The starting design was a nanobody that sat on one face of acylphosphatase, a small enzyme that breaks down acyl phosphates, with all three of its CDR loops touching the target. Every structure and every outcome described here was computed by a model; none was measured in a laboratory. Residues were numbered sequentially along each chain, not by an antibody scheme.

Target sequence (acylphosphatase, possibly one domain of it): MKSCVHVIITGRVQGVWFRASTKQKAKQLKLDGWVRNNPDGNVEAVFEGDESLIKEMLKWCHSGPPLAKVTNVEVNYEEPSNGFDGFFIK

Starting nanobody sequence: QVQLVESGGGLVQAGGSLRLSCAASGRTSRLLGMGWFRQAPGKEREFVAAIDLVIGSTYYADSVKGRFTISRDNAKNTVYLQMNSLKPEDTAVYYCAAAINLRSLTGPEDYDYWGQGTQVTVSS

The predicted pose of the binder on its target:
Amino acid sequence: MKSCVHVIITGRVQGVWFRASTKQKAKQLKLDGWVRNNPDGNVEAVFEGDESLIKEMLKWCHSGPPLAKVTNVEVNYEEPSNGFDGFFIK
Amino acid sequence: QVQLVESGGGLVQAGGSLRLSCAASGRTSRLLGMGWFRQAPGKEREFVAAIDLVIGSTYYADSVKGRFTISRDNAKNTVYLQMNSLKPEDTAVYYCAAAINLRSLTGPEDYDYWGQGTQVTVSS
Repeated sequence: MKSCVHVIITGRVQGVWFRASTKQKAKQLKLDGWVRNNPDGNVEAVFEGDESLIKEMLKWCHSGPPLAKVTNVEVNYEEPSNGFDGFFIK
Repeated sequence: QVQLVESGGGLVQAGGSLRLSCAASGRTSRLLGMGWFRQAPGKEREFVAAIDLVIGSTYYADSVKGRFTISRDNAKNTVYLQMNSLKPEDTAVYYCAAAINLRSLTGPEDYDYWGQGTQVTVSS
């Protein structure tokens, strides 16, 4: 079943290769969407794809790449857009 | 589209134990957290315990730490509250709650679905 989640990742999450690592993990899980750094210091992402693989992606987001210190992961389900073709860094 | 059914409440003497169960049904694959709240007459609903269904972390109100344990059975979409060393002040209606959006797990505003509640009465 297809789902879409909007995620805000808080902590020491910028300047630690978070976006590149997120893209790599999302592609491994065959998820579409995007990831970006926000001006407030958070990382923001959208993941769209299979619900079970989104759960695996969310688990990964709690850790992130080795240099990251994730303190919070906010998650909101959204209606699937079906408009993504791949996973991109914004 | 998630239904929560609590069971296991009842009357117990002080110092006794009860185990509450909360069975989730419907579209449970999106659940990110589950928890227990309680409400005594004339009081606000208060946080008891919660579990993050993604990473398995658990959280407890200070008043129940060391006495209550939340756990889960992923195969059955069921969460349990083991309540030991019960006191008369634990008397309340206990509500199960579930979240499909995750910000924190300790406030009632963080939860999207609620059960009907089950009465726990602890006699002295």

The loops lay across a helix of the target (E51, K55, L58, K59, H62) and an edge formed by its strand residues V75, N76 and Y77. In CDR1, the binder's R27 formed a salt bridge with the target's E51 and packed on M1, S29 hydrogen-bonded to E51 and, through its backbone, to K55, and R30 lay against Y77. L32 filled a greasy spot between K55, V75 and Y77. In CDR2, V54 and I55 covered L58, K59 and H62. In CDR3, L102 paired backbone to backbone with V75, while N101 and R103 bonded to the strand around N76.

The first round tested the replacement R30->S in CDR1. The modelled interaction got much stronger, and the serine was carried forward. R30 had packed on the target's Y77; S30 made only a slight contact with E51. Nearby, R27 gained a side-chain hydrogen bond to the backbone of K2, L32 shifted its packing from Y77 to L58, and the binder's I100 came to rest on Y77. A likely reason is that a small, neutral residue left more room for its neighbors.

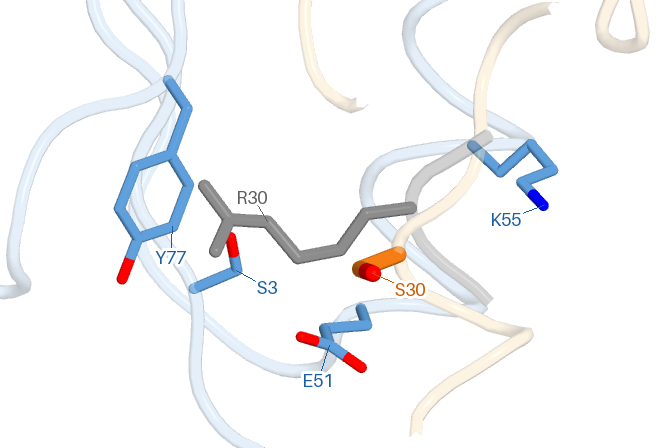
R30->S on the binder, with the old side chain in gray, the new one in orange and the target's S3, E51, K55 and Y77 in blue. The close-ups each come from a single predicted structure, whose polar contacts are dashed; the discussion ignores those that don't recur across predictions.

The next round took L53->K, in CDR2. This variant was far inferior by the computed score, so L53 stayed. The leucine had made only marginal contact with the target's K55, and with lysine the model could no longer place the binder with confidence. Two positive charges close together probably repelled each other, though so light a contact hardly accounts for so large a drop.

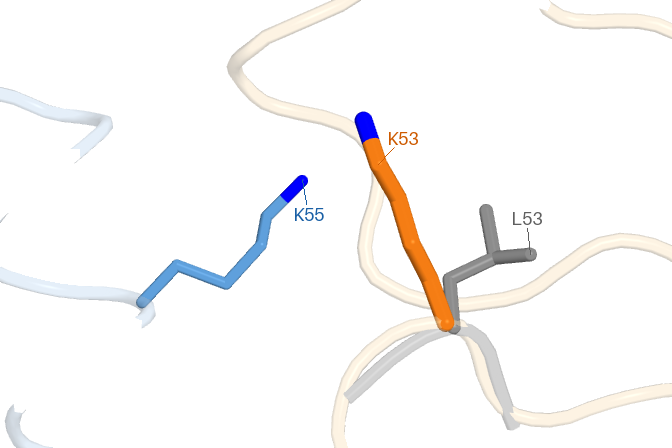
L53->K laid onto the earlier design's pose, beside the target's K55.

In CDR3, the replacement L102->Y was then tried on the best design so far. The modelled interaction became much weaker, and the leucine was kept. L102 had both packed on the target's V75 and paired with it backbone to backbone; the tyrosine variant gave no reliable placement. The larger aromatic side chain may have been too bulky for the space the leucine had filled.

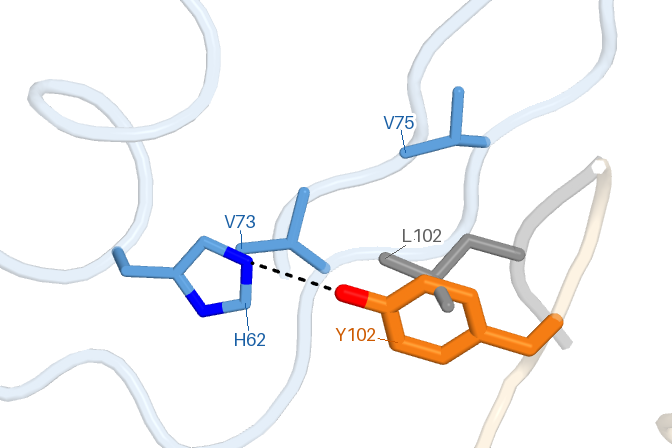
L102->Y in CDR3, with the target's H62, V73 and V75.

Position 30 came up again with S30->K. By the score, the lysine variant was far inferior to the best design so far, and S30 remained. The serine had only grazed the target's E51, yet with lysine the predicted pose lost its certainty. The added positive charge, close to the binder's own R27, was probably unwelcome.

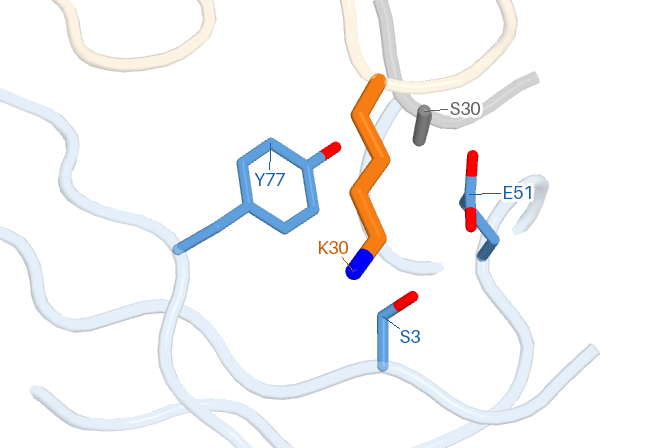
S30->K in CDR1, with the target's S3, E51 and Y77.

A CDR3 replacement followed, I100->F. The modelled interaction weakened greatly, and I100 was retained. The isoleucine had packed on the target's Y77, whereas the phenylalanine met it only lightly. Although both side chains are hydrophobic, the bigger, flat ring presumably fitted this spot less well.

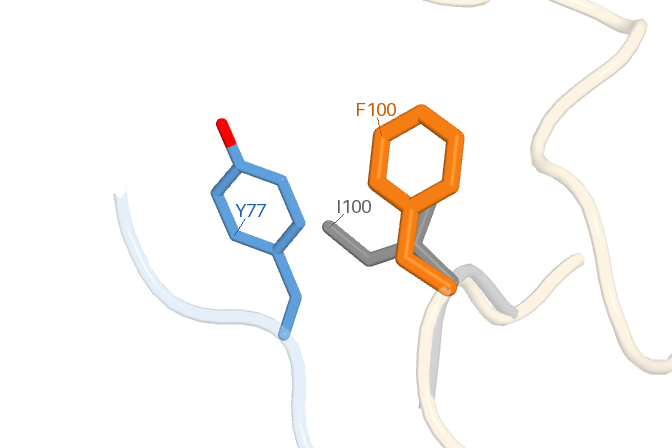
I100->F in CDR3, facing the target's Y77.

Next to it, N101->D exchanged an amide for an acid of nearly the same size. The result was far inferior by the score, and the asparagine stayed. N101 had packed on the target's N76 and used its side chain to hydrogen-bond to the backbone of Y77; the aspartate variant had no trustworthy pose. The new negative charge is the likely culprit, since size barely changed.

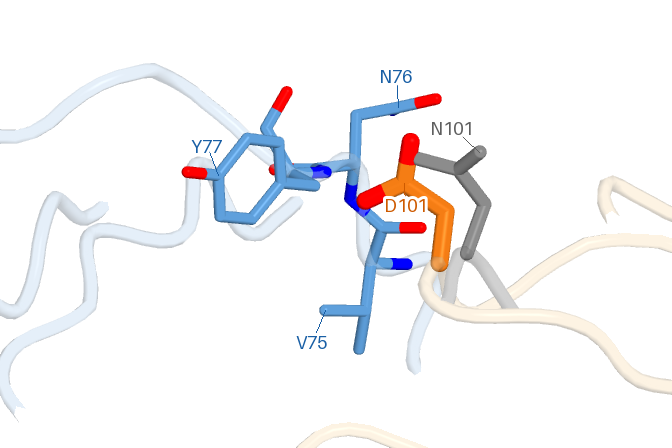
N101->D laid onto the earlier design's pose, with the target's V75, N76 and Y77.

The replacement R103->W, also in CDR3, was made on the same design. It left the modelled interaction much weaker, and R103 was kept. The arginine had packed on the target's E74 and hydrogen-bonded to N76, while the tryptophan variant could not be docked convincingly. Losing a positive charge beside an acidic residue probably hurt.

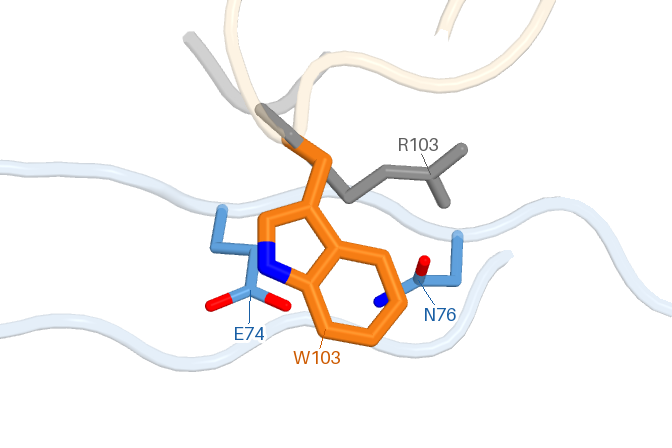
R103->W laid onto the earlier design's pose, with the target's E74 and N76.

In CDR1, the round with R27->K kept the charge but changed the side chain. The lysine variant scored far inferior to the best design so far, so it was dropped. R27 had held a salt bridge with the target's E51 and a hydrogen bond to the backbone of K2, and the model no longer settled on a clear pose without it. Positive charge alone was apparently not enough; arginine's larger head group can serve several partners at once.

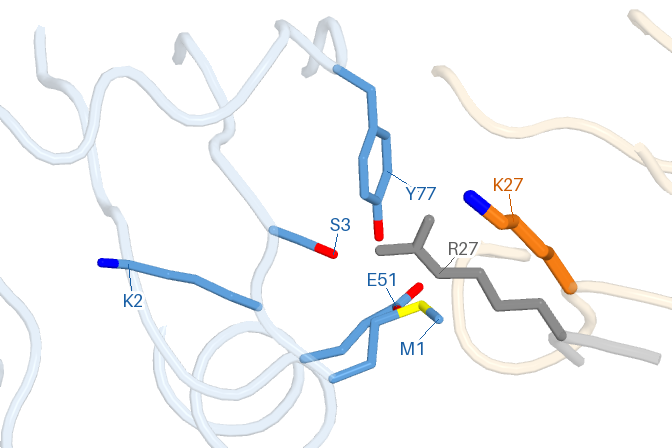
R27->K in CDR1, with the target's M1, K2, S3, E51 and Y77.

The same position was then given the opposite charge, R27->E. Again the modelled interaction fell off sharply, and R27 stayed. In place of a salt bridge, the glutamate set one negative charge near another, the target's E51, and confidence in the pose was lost. Repulsion between the two acids is the simplest explanation.

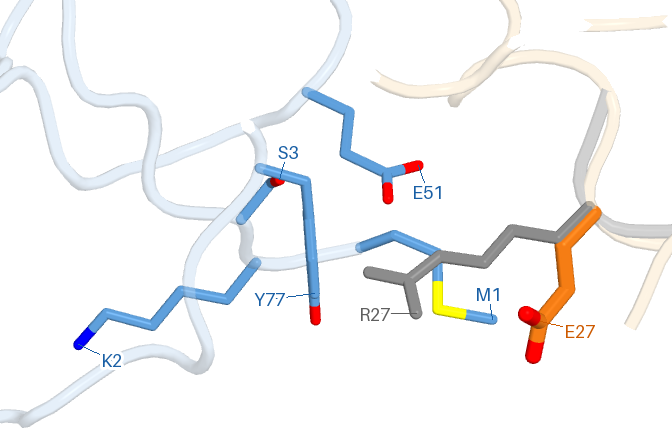
R27->E laid onto the earlier design's pose, with the target's M1, K2, S3, E51 and Y77.

CDR2 was revisited with L53->G, which removed the side chain altogether. The glycine variant was much the poorer by the score, and L53 was kept. Only the faint touch on the target's K55 was there to lose, yet the binder again had no dependable placement. Glycine may have made the loop too flexible, but the contacts themselves do not explain the size of the loss.

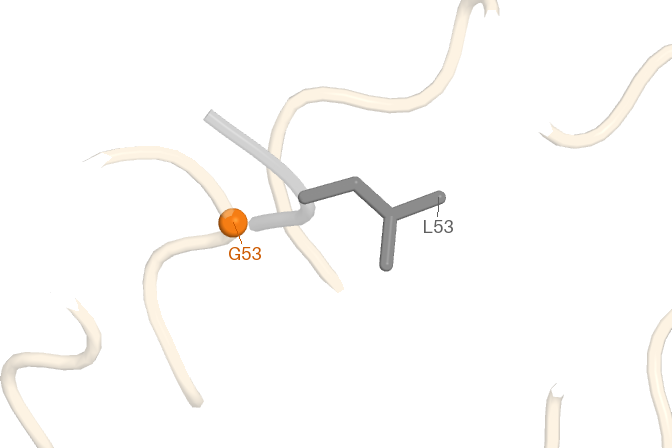
L53->G in CDR2, where no target residue lies close enough to be drawn.

One residue earlier in the loop, the replacement was D52->N. The modelled interaction got stronger, by a clear margin, and N52 joined S30 in the best design so far. Both the aspartate and the asparagine only brushed the target's H62. Elsewhere, V54 added packing on H62, while R103 gave up its packing on E74. The exchange removed a negative charge at almost constant size, which may have helped, but these small shifts explain the gain only in part.

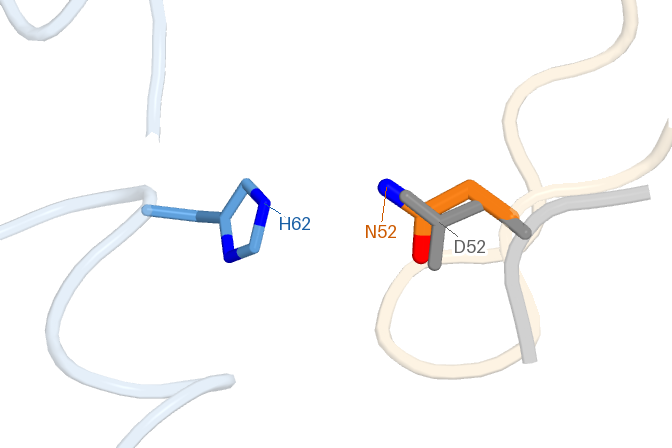
D52->N in CDR2, beside the target's H62.

With N52 in place, S30->R brought back the arginine of the starting design. It was inferior by the score, though not drastically, and S30 was kept. R30 gained much on paper: a salt bridge with the target's E51, a hydrogen bond to S3 and packing on Y77. In exchange, R27 lost its own salt bridge with E51 and its packing on M1, and the backbone bond from L31 to K55 disappeared. The two arginines probably competed for the same acid.

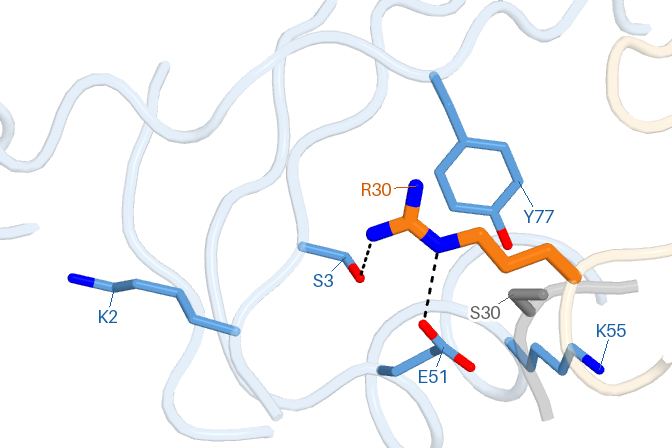
S30->R in CDR1, with the target's K2, S3, E51, K55 and Y77.

Back in CDR3, I100->D put an acid where a greasy side chain had been. The modelled interaction grew far weaker, and I100 was retained. The isoleucine's packing on the target's Y77 vanished, with no lasting contact to replace it, and L31 lost its backbone bond to K55. A charged side chain is a poor substitute for hydrophobic packing on an aromatic ring.

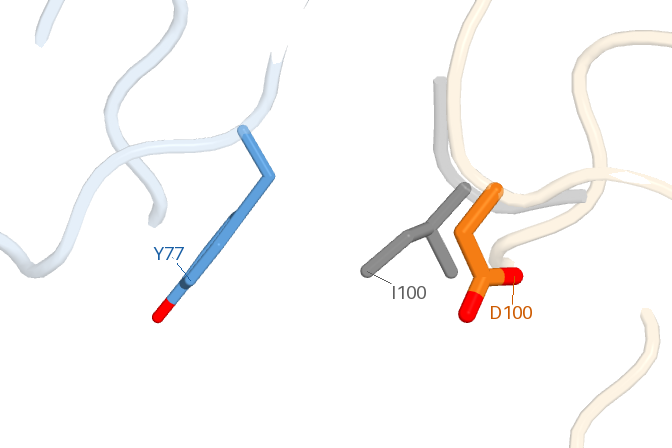
I100->D in CDR3, facing the target's Y77.

Further along the same loop came G107->I. It was level with the best design so far by the score, and the glycine stayed. Neither residue touched the target; the only change at the interface was that the binder's I55 now packed on K59. A position this far from the target has little direct say in binding.

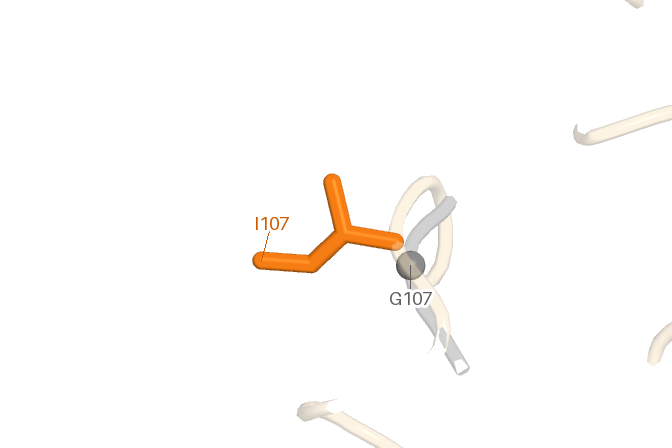
G107->I in CDR3, where no target residue lies close enough to be drawn.

Position 101 was tested once more, with N101->L. The leucine variant was far inferior by the score, so N101 remained. Its packing on the target's N76 and its side-chain bond to the backbone of Y77 had no counterpart in a pose the model could trust. A purely hydrophobic side chain cannot form that hydrogen bond.

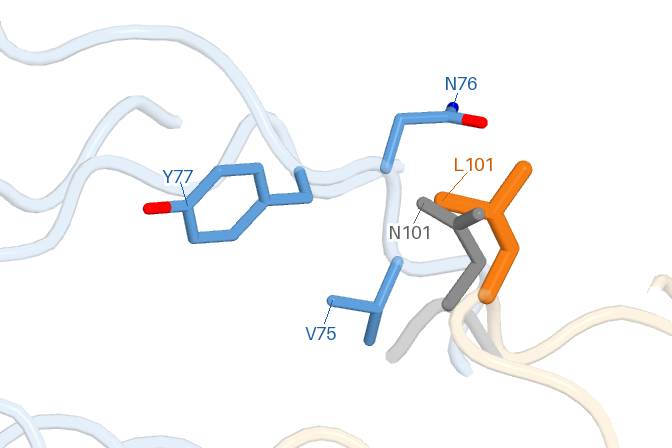
N101->L in CDR3, with the target's V75, N76 and Y77.

The round at S30->N swapped one small, neutral, polar residue for another. The modelled interaction was essentially unchanged, and S30 was kept. The serine had made light contact with the target's E51; the asparagine's backbone formed a hydrogen bond to it. That extra bond brought no visible benefit, and the contacts do not show why.

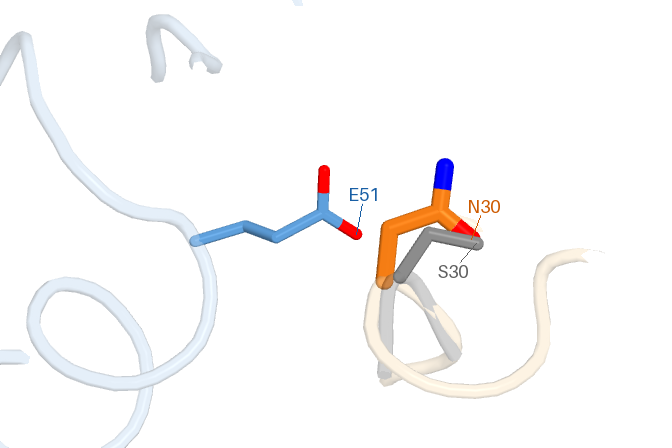
S30->N in CDR1, beside the target's E51.

The overall best design was therefore the starting nanobody with R30->S and D52->N, and its modelled interaction was far stronger than that of the start.

Best nanobody sequence: QVQLVESGGGLVQAGGSLRLSCAASGRTSSLLGMGWFRQAPGKEREFVAAINLVIGSTYYADSVKGRFTISRDNAKNTVYLQMNSLKPEDTAVYYCAAAINLRSLTGPEDYDYWGQGTQVTVSS

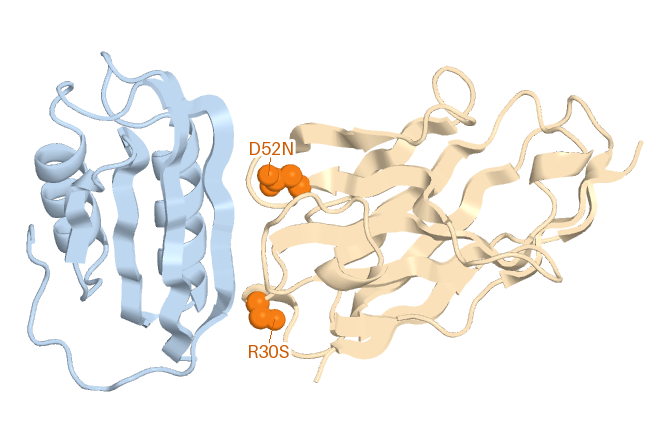
The whole complex, with the target in pale blue, the binder in pale orange and the side chains that differ from the start, S30 and N52, as orange spheres.

For this face of acylphosphatase, the predictions favored one well-placed arginine in CDR1: R27, facing the target's E51, where neither lysine nor glutamate would do. Beside it, position 30 was best left small and neutral, as serine or asparagine, because lysine and arginine both scored lower. In CDR3, position 100 called for a compact hydrophobic residue against Y77, not a bulky ring or an acid. Position 101 called for the neutral amide of asparagine beside N76 and Y77, and position 102 for leucine over tyrosine against V75. Arginine at 103, bonded to N76, was favored over tryptophan, the only alternative tried.

In CDR2, V54 and I55 covered the helix around L58, K59 and H62, though neither was itself varied. Leucine at 53 was preferred to lysine and glycine despite its faint contact, and asparagine at 52 to aspartate, both for reasons that remain unclear. What the predictions warned against was extra positive charge near R27, acids in the CDR3 contacts, and large aromatic residues where a compact or flexible side chain already fitted.